# Side chains at the interface of a minibinder with YdiZ

A glycine, the middle one of three in a row, marks the binding site on the cytoplasmic protein YdiZ from Erwinia. Glycine has no side chain, so a partner can lie directly against the backbone there. The rest of the site is made up of neighboring strands, loops and helices.

Target sequence: MSNDAIKQYVVTFHYQEKGLSDLLELASTLTGGGFTTSLKDANGHPHELGSNRFGFISALPAEQVYQLARGLGDKALESLPDVDVEIWPLSHD

Starting minibinder, 84 residues: QQQQEEEEEQRELIQAIFAQQKALIKIFKGFKGGNGDKIDELARKLDEIEKKHKGNDEAFIEELLAIMAEIYELFMELLRERQQ

A model of the two together, with the target as the first chain:
């Protein structure tokens, strides 16, 4: 049983947005840490994930991706955000 | 042909992971109070694996994933230190 399978995750941040600077700081920190703003759909075309959602390609289990995203989000926002982690493609794509 | 497309997609995913780890190391170097020696060691390992495993994708992938786990553990250690 391999726990090293590469997965594509979508992480969604929930926090009290106080202005555009929060959105920009979050995006800058997450993309600087290797998260992306799009993932390829079933047809190989980029799918934009939207505000406060980021892609992350990793063999780490979801719990570890969650902790990584929360830590970077806390650094960016100087407060601890709520984070949801899902496997891409999402269930209705 | 379908195998070739699947191999190319996997290679793209692996290169994405490699780039992600380099980016994470950069961010971790900015953490004050972190262990700079450990961060530098992981950065060196990451820079070396392409040359070390030239022509051997399986060995490159295996070591990259091992380094990824080490980088995650370092991140958790840095977070715990900042909470104290």
């Amino acid at each position: 049983m391999s726990n090293d399978a590469i997965k594509q995750y979508v992480v969604t941040f929930h926090y009290q947005e106080k202005g555009l600077s929060d959105l920009l700081e979050l995006a800058s920190t997450l993309t600087g840490g290797g998260f992306t703003t799009s993932l390829k759909d079933a047809n190989g075309h980029p799918h934009e994930l939207g505000s406060n959602r980021f892609g992350f390609i990793s063999a780490l289990p979801a719990e570890q991706v969650y902790q990584l995203a929360r830590g970077l989000g806390d650094k960016a926002l100087e407060s601890l955000p709520d984070v949801d982690v899902e496997i891409w493609p999402l269930s209705h794509d | 042909q379908q195998q070739q497309e699947e191999e190319e997609e996997q290679r793209e995913l692996i290169q994405a992971i490699f780039a992600q780890q380099k980016a994470l190391i950069k961010i971790f170097k900015g953490f004050k109070g972190g262990n700079g020696d450990k961060i530098d060691e992981l950065a060196r390992k990451l820079d070396e694996i392409e040359k070390k495993h030239k022509g051997n994708d399986e060995a490159f992938i295996e070591e990259l994933l091992a380094i990824m786990a080490e980088i995650y553990e370092l991140f958790m250690e840095l977070l715990r230190e900042r909470q104290q």

Every structure and binding effect described here is a computer prediction, and none has been measured.

The binder meets the target mainly with two helices. Helix 1 runs from target Ile6 and Ile57 to the glycine stretch, Gly32 to Gly34, while helix 3 covers target Ala59, Leu60 and the helix bearing Gln67, Leu68 and Gly71. Each mutant is built on the best design so far, the baseline, and its substitutions are kept only if it improves on that design.

## Mutant 1: Leu24Tyr + Ile27Arg

With Leu24Tyr + Ile27Arg, the binder is predicted to bind the target less strongly. Binder Leu24 rests against target Gly33 and Leu68, whereas tyrosine trades Leu68 for Phe56. Binder Ile27 covers target Gly32, Gly33 and Leu72, but arginine only grazes that area, and binder Tyr72 also loses target Gln67. Compact nonpolar side chains may suit the glycine stretch better, though either substitution could be responsible.

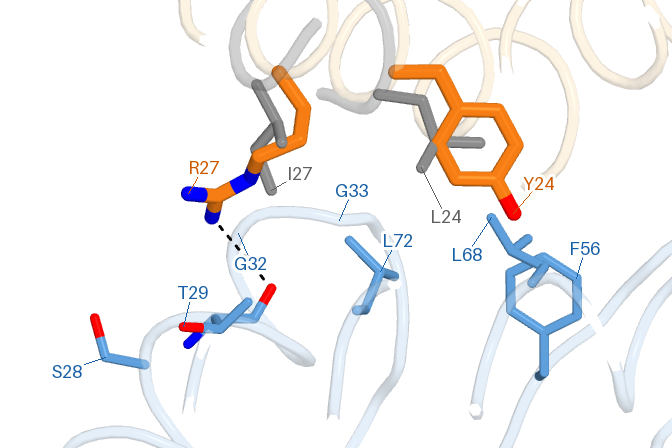
Leu24Tyr + Ile27Arg, with old side chains in gray, new ones in orange, and target residues including Gly32, Gly33, Phe56 and Leu68 in blue. Each close-up shows one of several predicted models, with close polar atoms joined by dashes; the discussion ignores those that don't recur across predictions.

## Mutant 2: Ile14Val + Ala23Lys

With Ile14Val + Ala23Lys, the computed affinity for the target rises. Valine, one carbon smaller than isoleucine, loosens the contact of binder position 14 with target Ile6. At binder position 23, alanine touches target Gly33, while the longer lysine lies against Gly34. These small shifts do not explain the gain or show which substitution provides it. Both enter the new baseline.

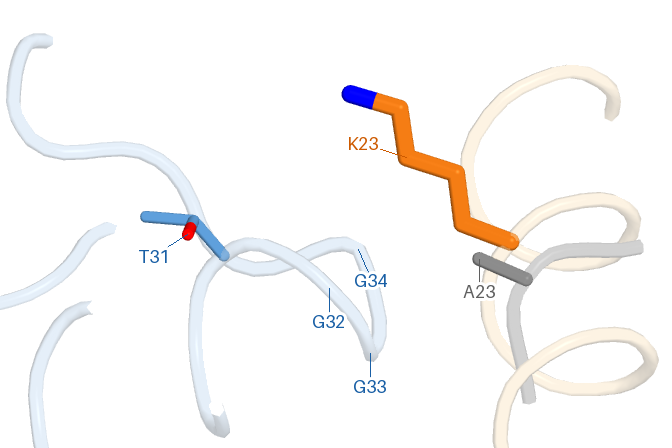
Ala23Lys beside target Thr31, Gly32, Gly33 and Gly34.

## Mutant 3: Gln21Asn + Phe75Trp

The Gln21Asn + Phe75Trp variant should bind less tightly than the baseline. Binder Phe75 sits on target Leu68, Gly71 and Leu72. Tryptophan adds a hydrogen bond to the backbone of target Gln67 but gives up Leu72, and shortening binder Gln21 removes a faint contact with target Phe56. Elsewhere, binder Ile17 and Met68 lose target Ser58 and Ala59, respectively. The larger ring may displace the binder enough to outweigh its hydrogen bond, although its effect is not isolated.

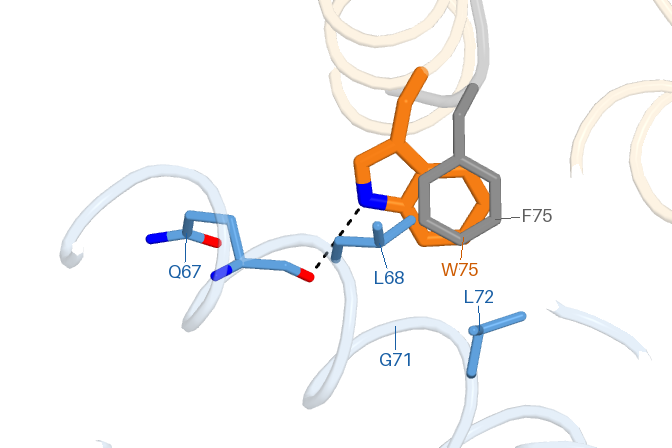
Phe75Trp with target Gln67, Leu68, Gly71 and Leu72.

## Mutant 4: Lys23Ala + Tyr72Phe

The predicted verdict on Lys23Ala + Tyr72Phe is essentially unchanged binding. Phenylalanine keeps the tyrosine's contacts with target Leu60, Gln64 and Gln67, and the restored alanine returns from target Gly34 to Gly33. Other contacts shift in both directions: binder Glu12 gains a salt bridge to target Lys40, for example, while helix 1 loses some packing against target Gln8, Ile57 and Ser58. Unless their effects cancel, neither the lysine nor the hydroxyl matters much. The baseline keeps both.

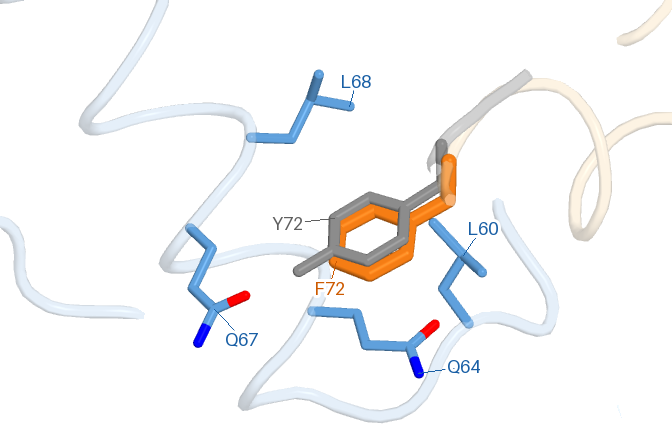
Tyr72Phe among target Leu60, Gln64, Gln67 and Leu68.

## Mutant 5: Leu13Ile + Ile17Leu

The expected effect of Leu13Ile + Ile17Leu is that binding gets weaker. Binder Leu13 fits against target Ile6, Gln8 and Ile57, but isoleucine merely brushes Ile6 and Ile57. Leucine at binder position 17 keeps target Ile57 and loses Ile6 and Ser58. Binder Gln20 also loses its packing against Ile57. Each substitution only moves a branch point, so this patch appears to respond to shape as well as hydrophobicity.

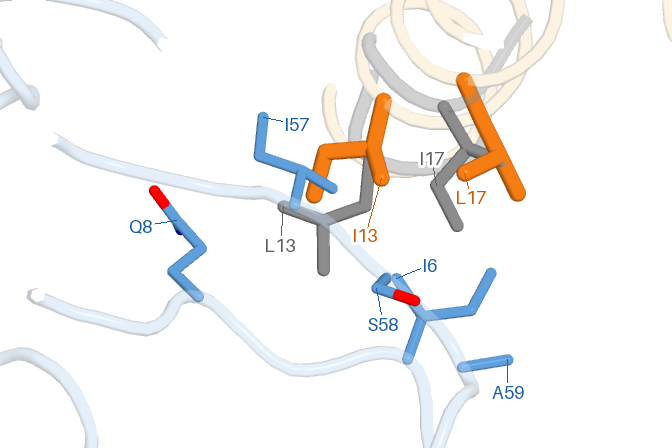
Leu13Ile + Ile17Leu facing target Ile6, Gln8, Ile57 and Ser58.

## Mutant 6: Tyr72Phe

Under Tyr72Phe alone, modelled binding is about the same. The ring still lies against target Leu60, Gln64 and Gln67, so the hydroxyl seems dispensable. Read alongside mutant 4, this suggests that binder Lys23 contributes little too, and points indirectly to Ile14Val as the useful part of mutant 2. Tyrosine stays in the baseline.

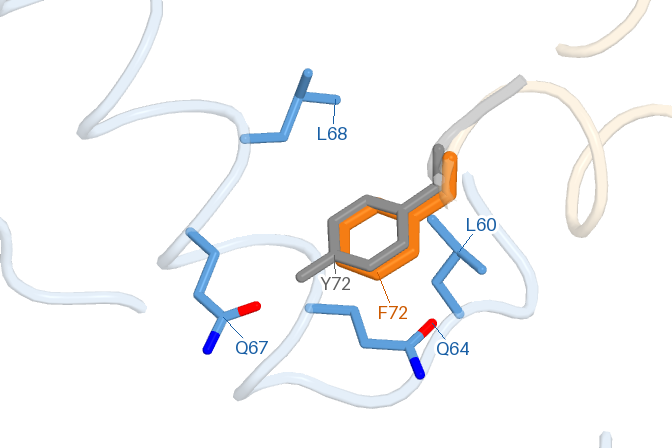
Tyr72Phe next to target Leu60, Gln64, Gln67 and Leu68.

## Mutant 7: Ile27Gly

If the binder carries Ile27Gly, it is expected to bind less strongly. In this baseline, binder Ile27 covers target Thr29, Gly32 and Gly33. Glycine makes no lasting contact, and binder Gln20 loses its packing against target Ile57. The target's glycines have no side chains to fill the gap, which probably explains part of the loss. Glycine's flexibility may also destabilize helix 1.

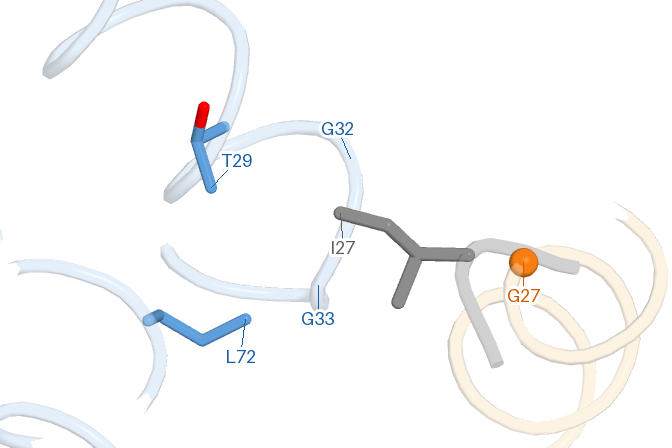
Ile27Gly opposite target Thr29, Gly32, Gly33 and Leu72.

## Mutant 8: Leu13Phe + Leu24Ala

With Leu13Phe + Leu24Ala, predicted affinity falls. Phenylalanine at binder position 13 retains target Ile6, Gln8 and Ile57. Binder Leu24 spans target Gly33, Phe56 and Leu68, whereas alanine only just reaches Gly32. Binder Gln20, Lys23 and Phe75 lose packing as well, although Glu12 gains its salt bridge to target Lys40. The space left at position 24 is the more plausible cause, but a cost from the phenylalanine cannot be excluded.

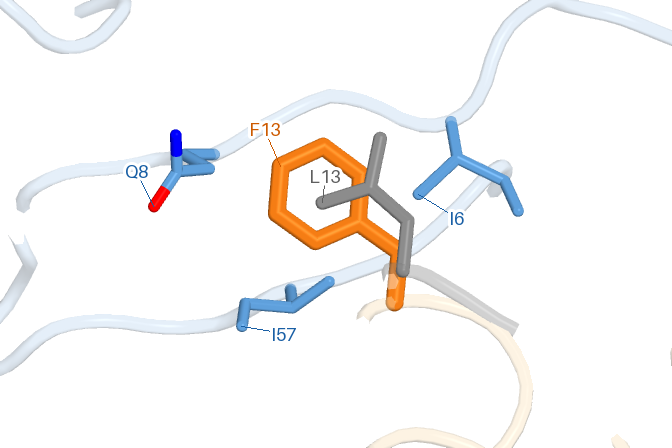
Leu13Phe with target Ile6, Gln8 and Ile57.

## Mutant 9: Ile27Val

The Ile27Val variant should bind about as well as the baseline. The isoleucine's packing against target Thr29, Gly32 and Gly33 gives way to light contact with Gly32, Gly33 and Leu72, and binder Glu12 pairs with target Lys40. Compared with glycine, valine apparently keeps enough nonpolar bulk for this shallow surface. As there is no gain, Ile27 stays.

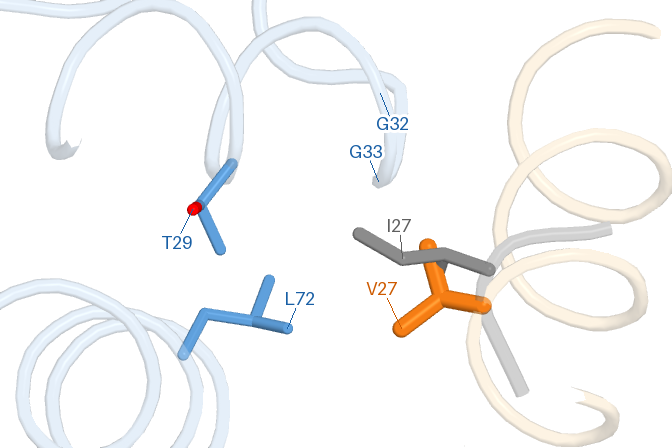
Ile27Val near target Thr29, Gly32, Gly33 and Leu72.

## Mutant 10: Tyr72Glu

The computed verdict on Tyr72Glu is greatly reduced binding. Binder Tyr72 lies across target Leu60, Gln64 and Gln67. With glutamate, the binder cannot be placed reliably on the target, so there are no new contacts to interpret. Since phenylalanine is tolerated, the likely problem is the loss of the ring together with the arrival of a charge beside nonpolar Leu60.

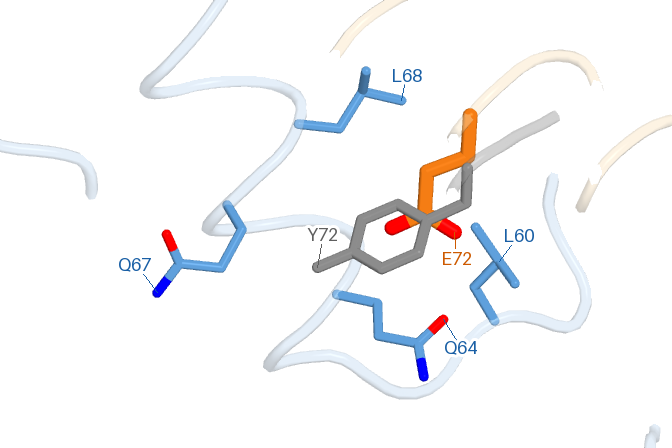
Tyr72Glu with target Leu60, Gln64, Gln67 and Leu68.

## Mutant 11: Ala16Gly + Phe75Met

The predicted effect of Ala16Gly + Phe75Met is that binding gets much weaker. In the baseline, binder Ala16 touches target Ile57, and binder Phe75 covers target Leu68, Gly71 and Leu72. The mutant yields no trustworthy bound arrangement. Glycine may loosen helix 1, and flexible methionine may be a poor replacement for a flat ring over Gly71, but the two effects cannot be separated.

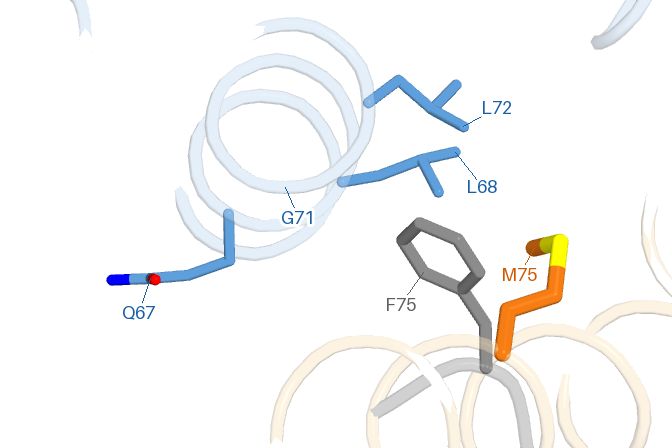
Phe75Met beside target Gln67, Leu68, Gly71 and Leu72.

## Mutant 12: Met68Phe + Gln83His

Under Met68Phe + Gln83His, modelled binding is worse. Binder Met68 lies against target Ala59 and Leu60, and phenylalanine exchanges Ala59 for Phe56. Near the end of the binder, histidine forms a hydrogen bond to target Asp74 where glutamine has no stable partner. A rigid ring may fit the target loop poorly, and a bond at the rim may be worth little in competition with water. Neither substitution is tested alone.

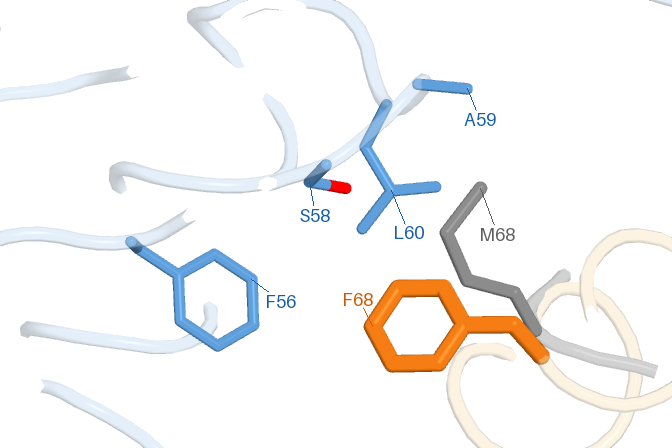
Met68Phe facing target Phe56, Ser58, Ala59 and Leu60.

## Mutant 13: Met68Glu

If the binder carries Met68Glu, it is predicted to bind more strongly. Methionine offers only packing against target Ala59 and Leu60. Glutamate keeps Leu60, settles against target Ser58, and forms hydrogen bonds to Ser58 and the backbone of Ala59. The salt bridge from binder Glu12 to target Lys40 also appears.

That bridge has accompanied neutral and unfavorable mutants, so the local hydrogen bonds are the better explanation. A serine hydroxyl and a loop's backbone amide are natural donors to a carboxylate, and they can repay the cost of removing it from water. Glu68 joins the baseline.

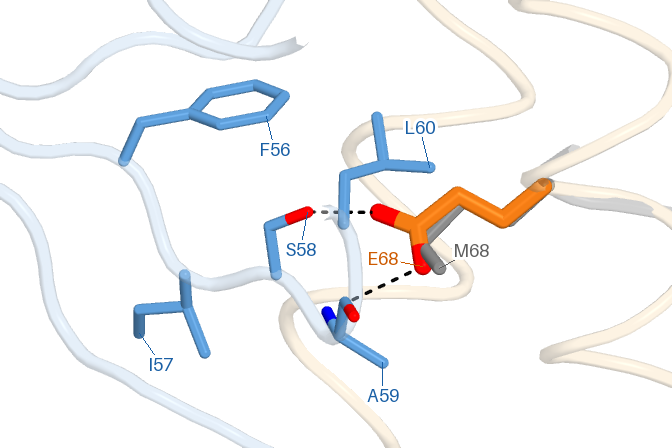
Met68Glu alongside target Phe56, Ile57, Ser58, Ala59 and Leu60.

## Mutant 14: Gln10Leu + Lys23Ala

With Gln10Leu + Lys23Ala, computed affinity stays about where it was. Leucine makes fuller contact with target Asn3 than binder Gln10 does, while alanine keeps target Gly33 and loses Gly34. Binder Met76 also picks up target Gln67. Position 23 again seems tolerant, and the added packing near the start of the target chain brings no evident benefit. Neither substitution is kept.

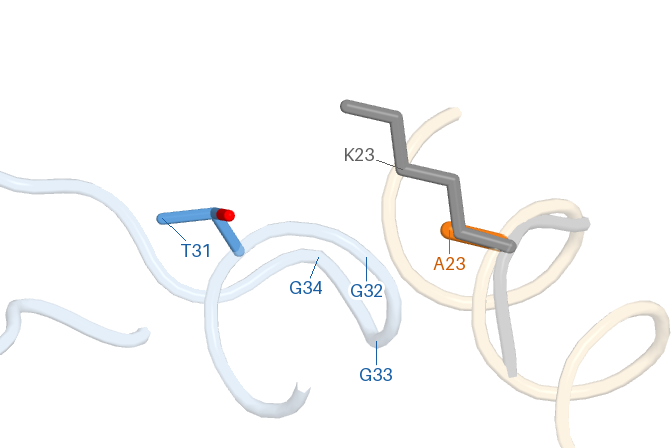
Lys23Ala by target Thr31, Gly32, Gly33 and Gly34.

## Mutant 15: Tyr72Leu

The Tyr72Leu variant should bind less tightly than the baseline. Leucine holds on to target Leu60 and reaches Leu68, but leaves Gln64 and Gln67. A contact gained between binder Phe75 and target Leu72 does not make up the difference. Taken with the phenylalanine and glutamate variants, this suggests that binder position 72 needs the breadth of an aromatic ring to span the target's loop and helix.

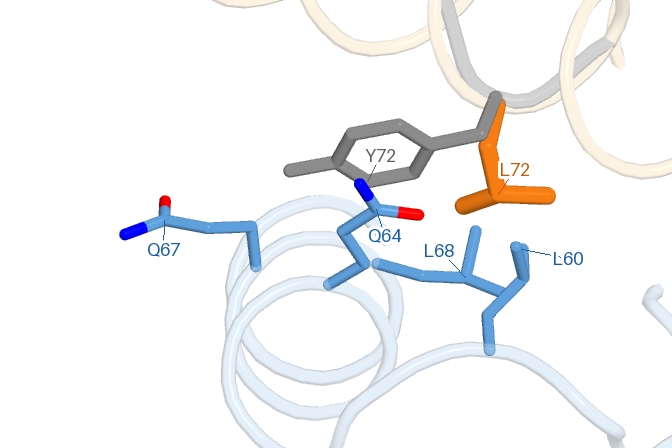
Tyr72Leu among target Leu60, Gln64, Gln67 and Leu68.

## Mutant 16: Gln1Ser + Ile17Val

The predicted verdict on Gln1Ser + Ile17Val is improved binding. Binder position 1 has no persistent target contact in either form. Valine at position 17 keeps target Ile6 and Ile57 while releasing Ser58, and binder Met76 gains target Gln67. Unlike the leucine of mutant 5, valine preserves isoleucine's branching next to the backbone, and its smaller size may let the helices settle more comfortably. Its location makes it the likelier contributor, though it is not isolated. Both substitutions are carried forward.

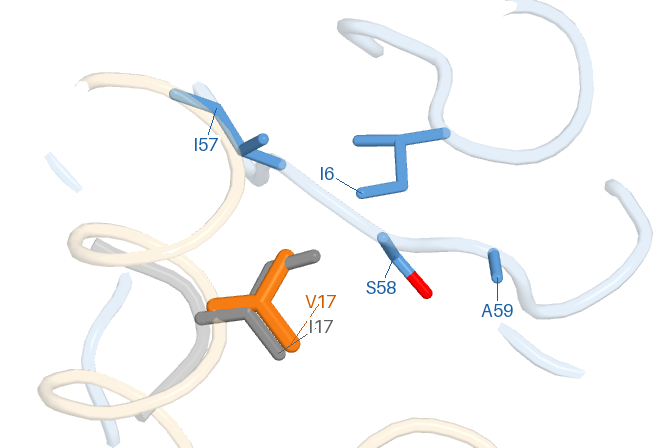
Ile17Val with target Ile6, Ile57, Ser58 and Ala59.

## Mutant 17: Leu65Ala + Met76Phe

The expected effect of Leu65Ala + Met76Phe is that binding gets far weaker. Binder Leu65 rests on target Ala59, which alanine scarcely reaches, and phenylalanine keeps the methionine's contact with target Gln67. These modest changes do not account for so large a loss. Leu65 might also support the binder's own fold, or the new ring might crowd its neighbors.

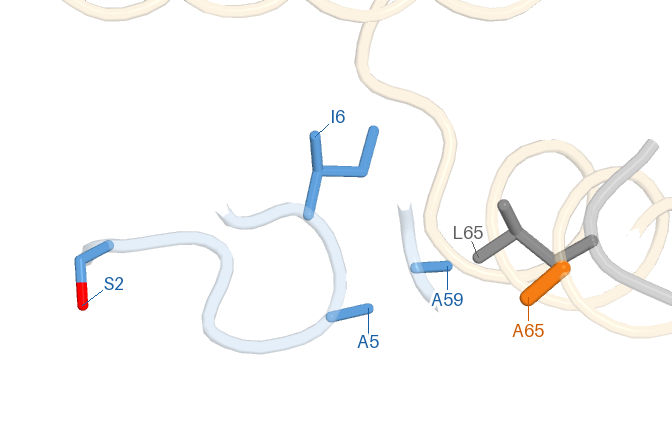
Leu65Ala near target Ser2, Ala5, Ile6 and Ala59.

## Mutant 18: Leu13Gln + Tyr72Leu

Under Leu13Gln + Tyr72Leu, modelled binding is much worse. Glutamine at binder position 13 keeps target Ile57 and exchanges Gln8 for Ile6. Leucine at binder position 72 retains target Leu60 and Gln64 but loses Gln67. Tyr72Leu alone costs less on the previous baseline, so the glutamine probably adds a penalty by placing a polar amide against the target's isoleucines.

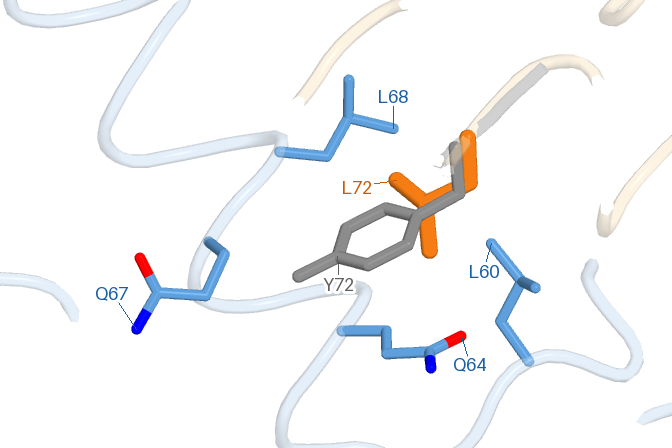
Tyr72Leu opposite target Leu60, Gln64, Gln67 and Leu68.

## What YdiZ wants from a binder

The best design is mutant 16, which differs from the start by Gln1Ser + Ile14Val + Ile17Val + Ala23Lys + Met68Glu. It is predicted to bind far better than the starting design, and its interface is modelled with confidence.

Final sequence: SQQQEEEEEQRELVQAVFAQQKKLIKIFKGFKGGNGDKIDELARKLDEIEKKHKGNDEAFIEELLAIEAEIYELFMELLRERQQ

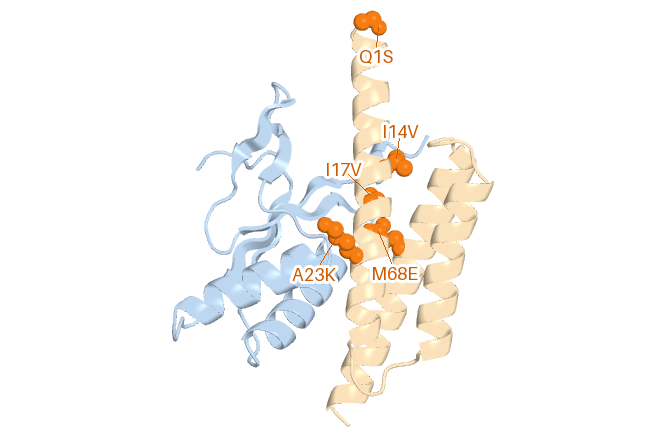
The whole final complex, with the target in pale blue, the binder in pale orange, and side chains that differ from the start as orange spheres.

On binder helix 1, the predictions favor closely fitted nonpolar side chains: Leu13, Val14 and Val17 toward target Ile6 and Ile57, and Leu24 with isoleucine or valine at position 27 over the glycine stretch. Between these groups, binder Gln20 hydrogen bonds to the backbone of target Ile57, although no mutant tests its importance. Binder position 23 accepts alanine or lysine.

On binder helix 3, they favor glutamate at position 68 to accept hydrogen bonds from target Ser58 and Ala59, and tyrosine or phenylalanine at position 72 across target Leu60, Gln64 and Gln67. Keeping binder Leu65 and Phe75 also looks prudent, though the evidence for them, as for positions 13, 14, 17 and 24, comes from paired substitutions.

The clearest things to avoid are glutamate or leucine at binder position 72 and glycine at position 27. With less certainty, the predictions also disfavor cutting interface leucines to alanine, making position 13 polar, and placing bulkier rings at positions 24, 68 and 75.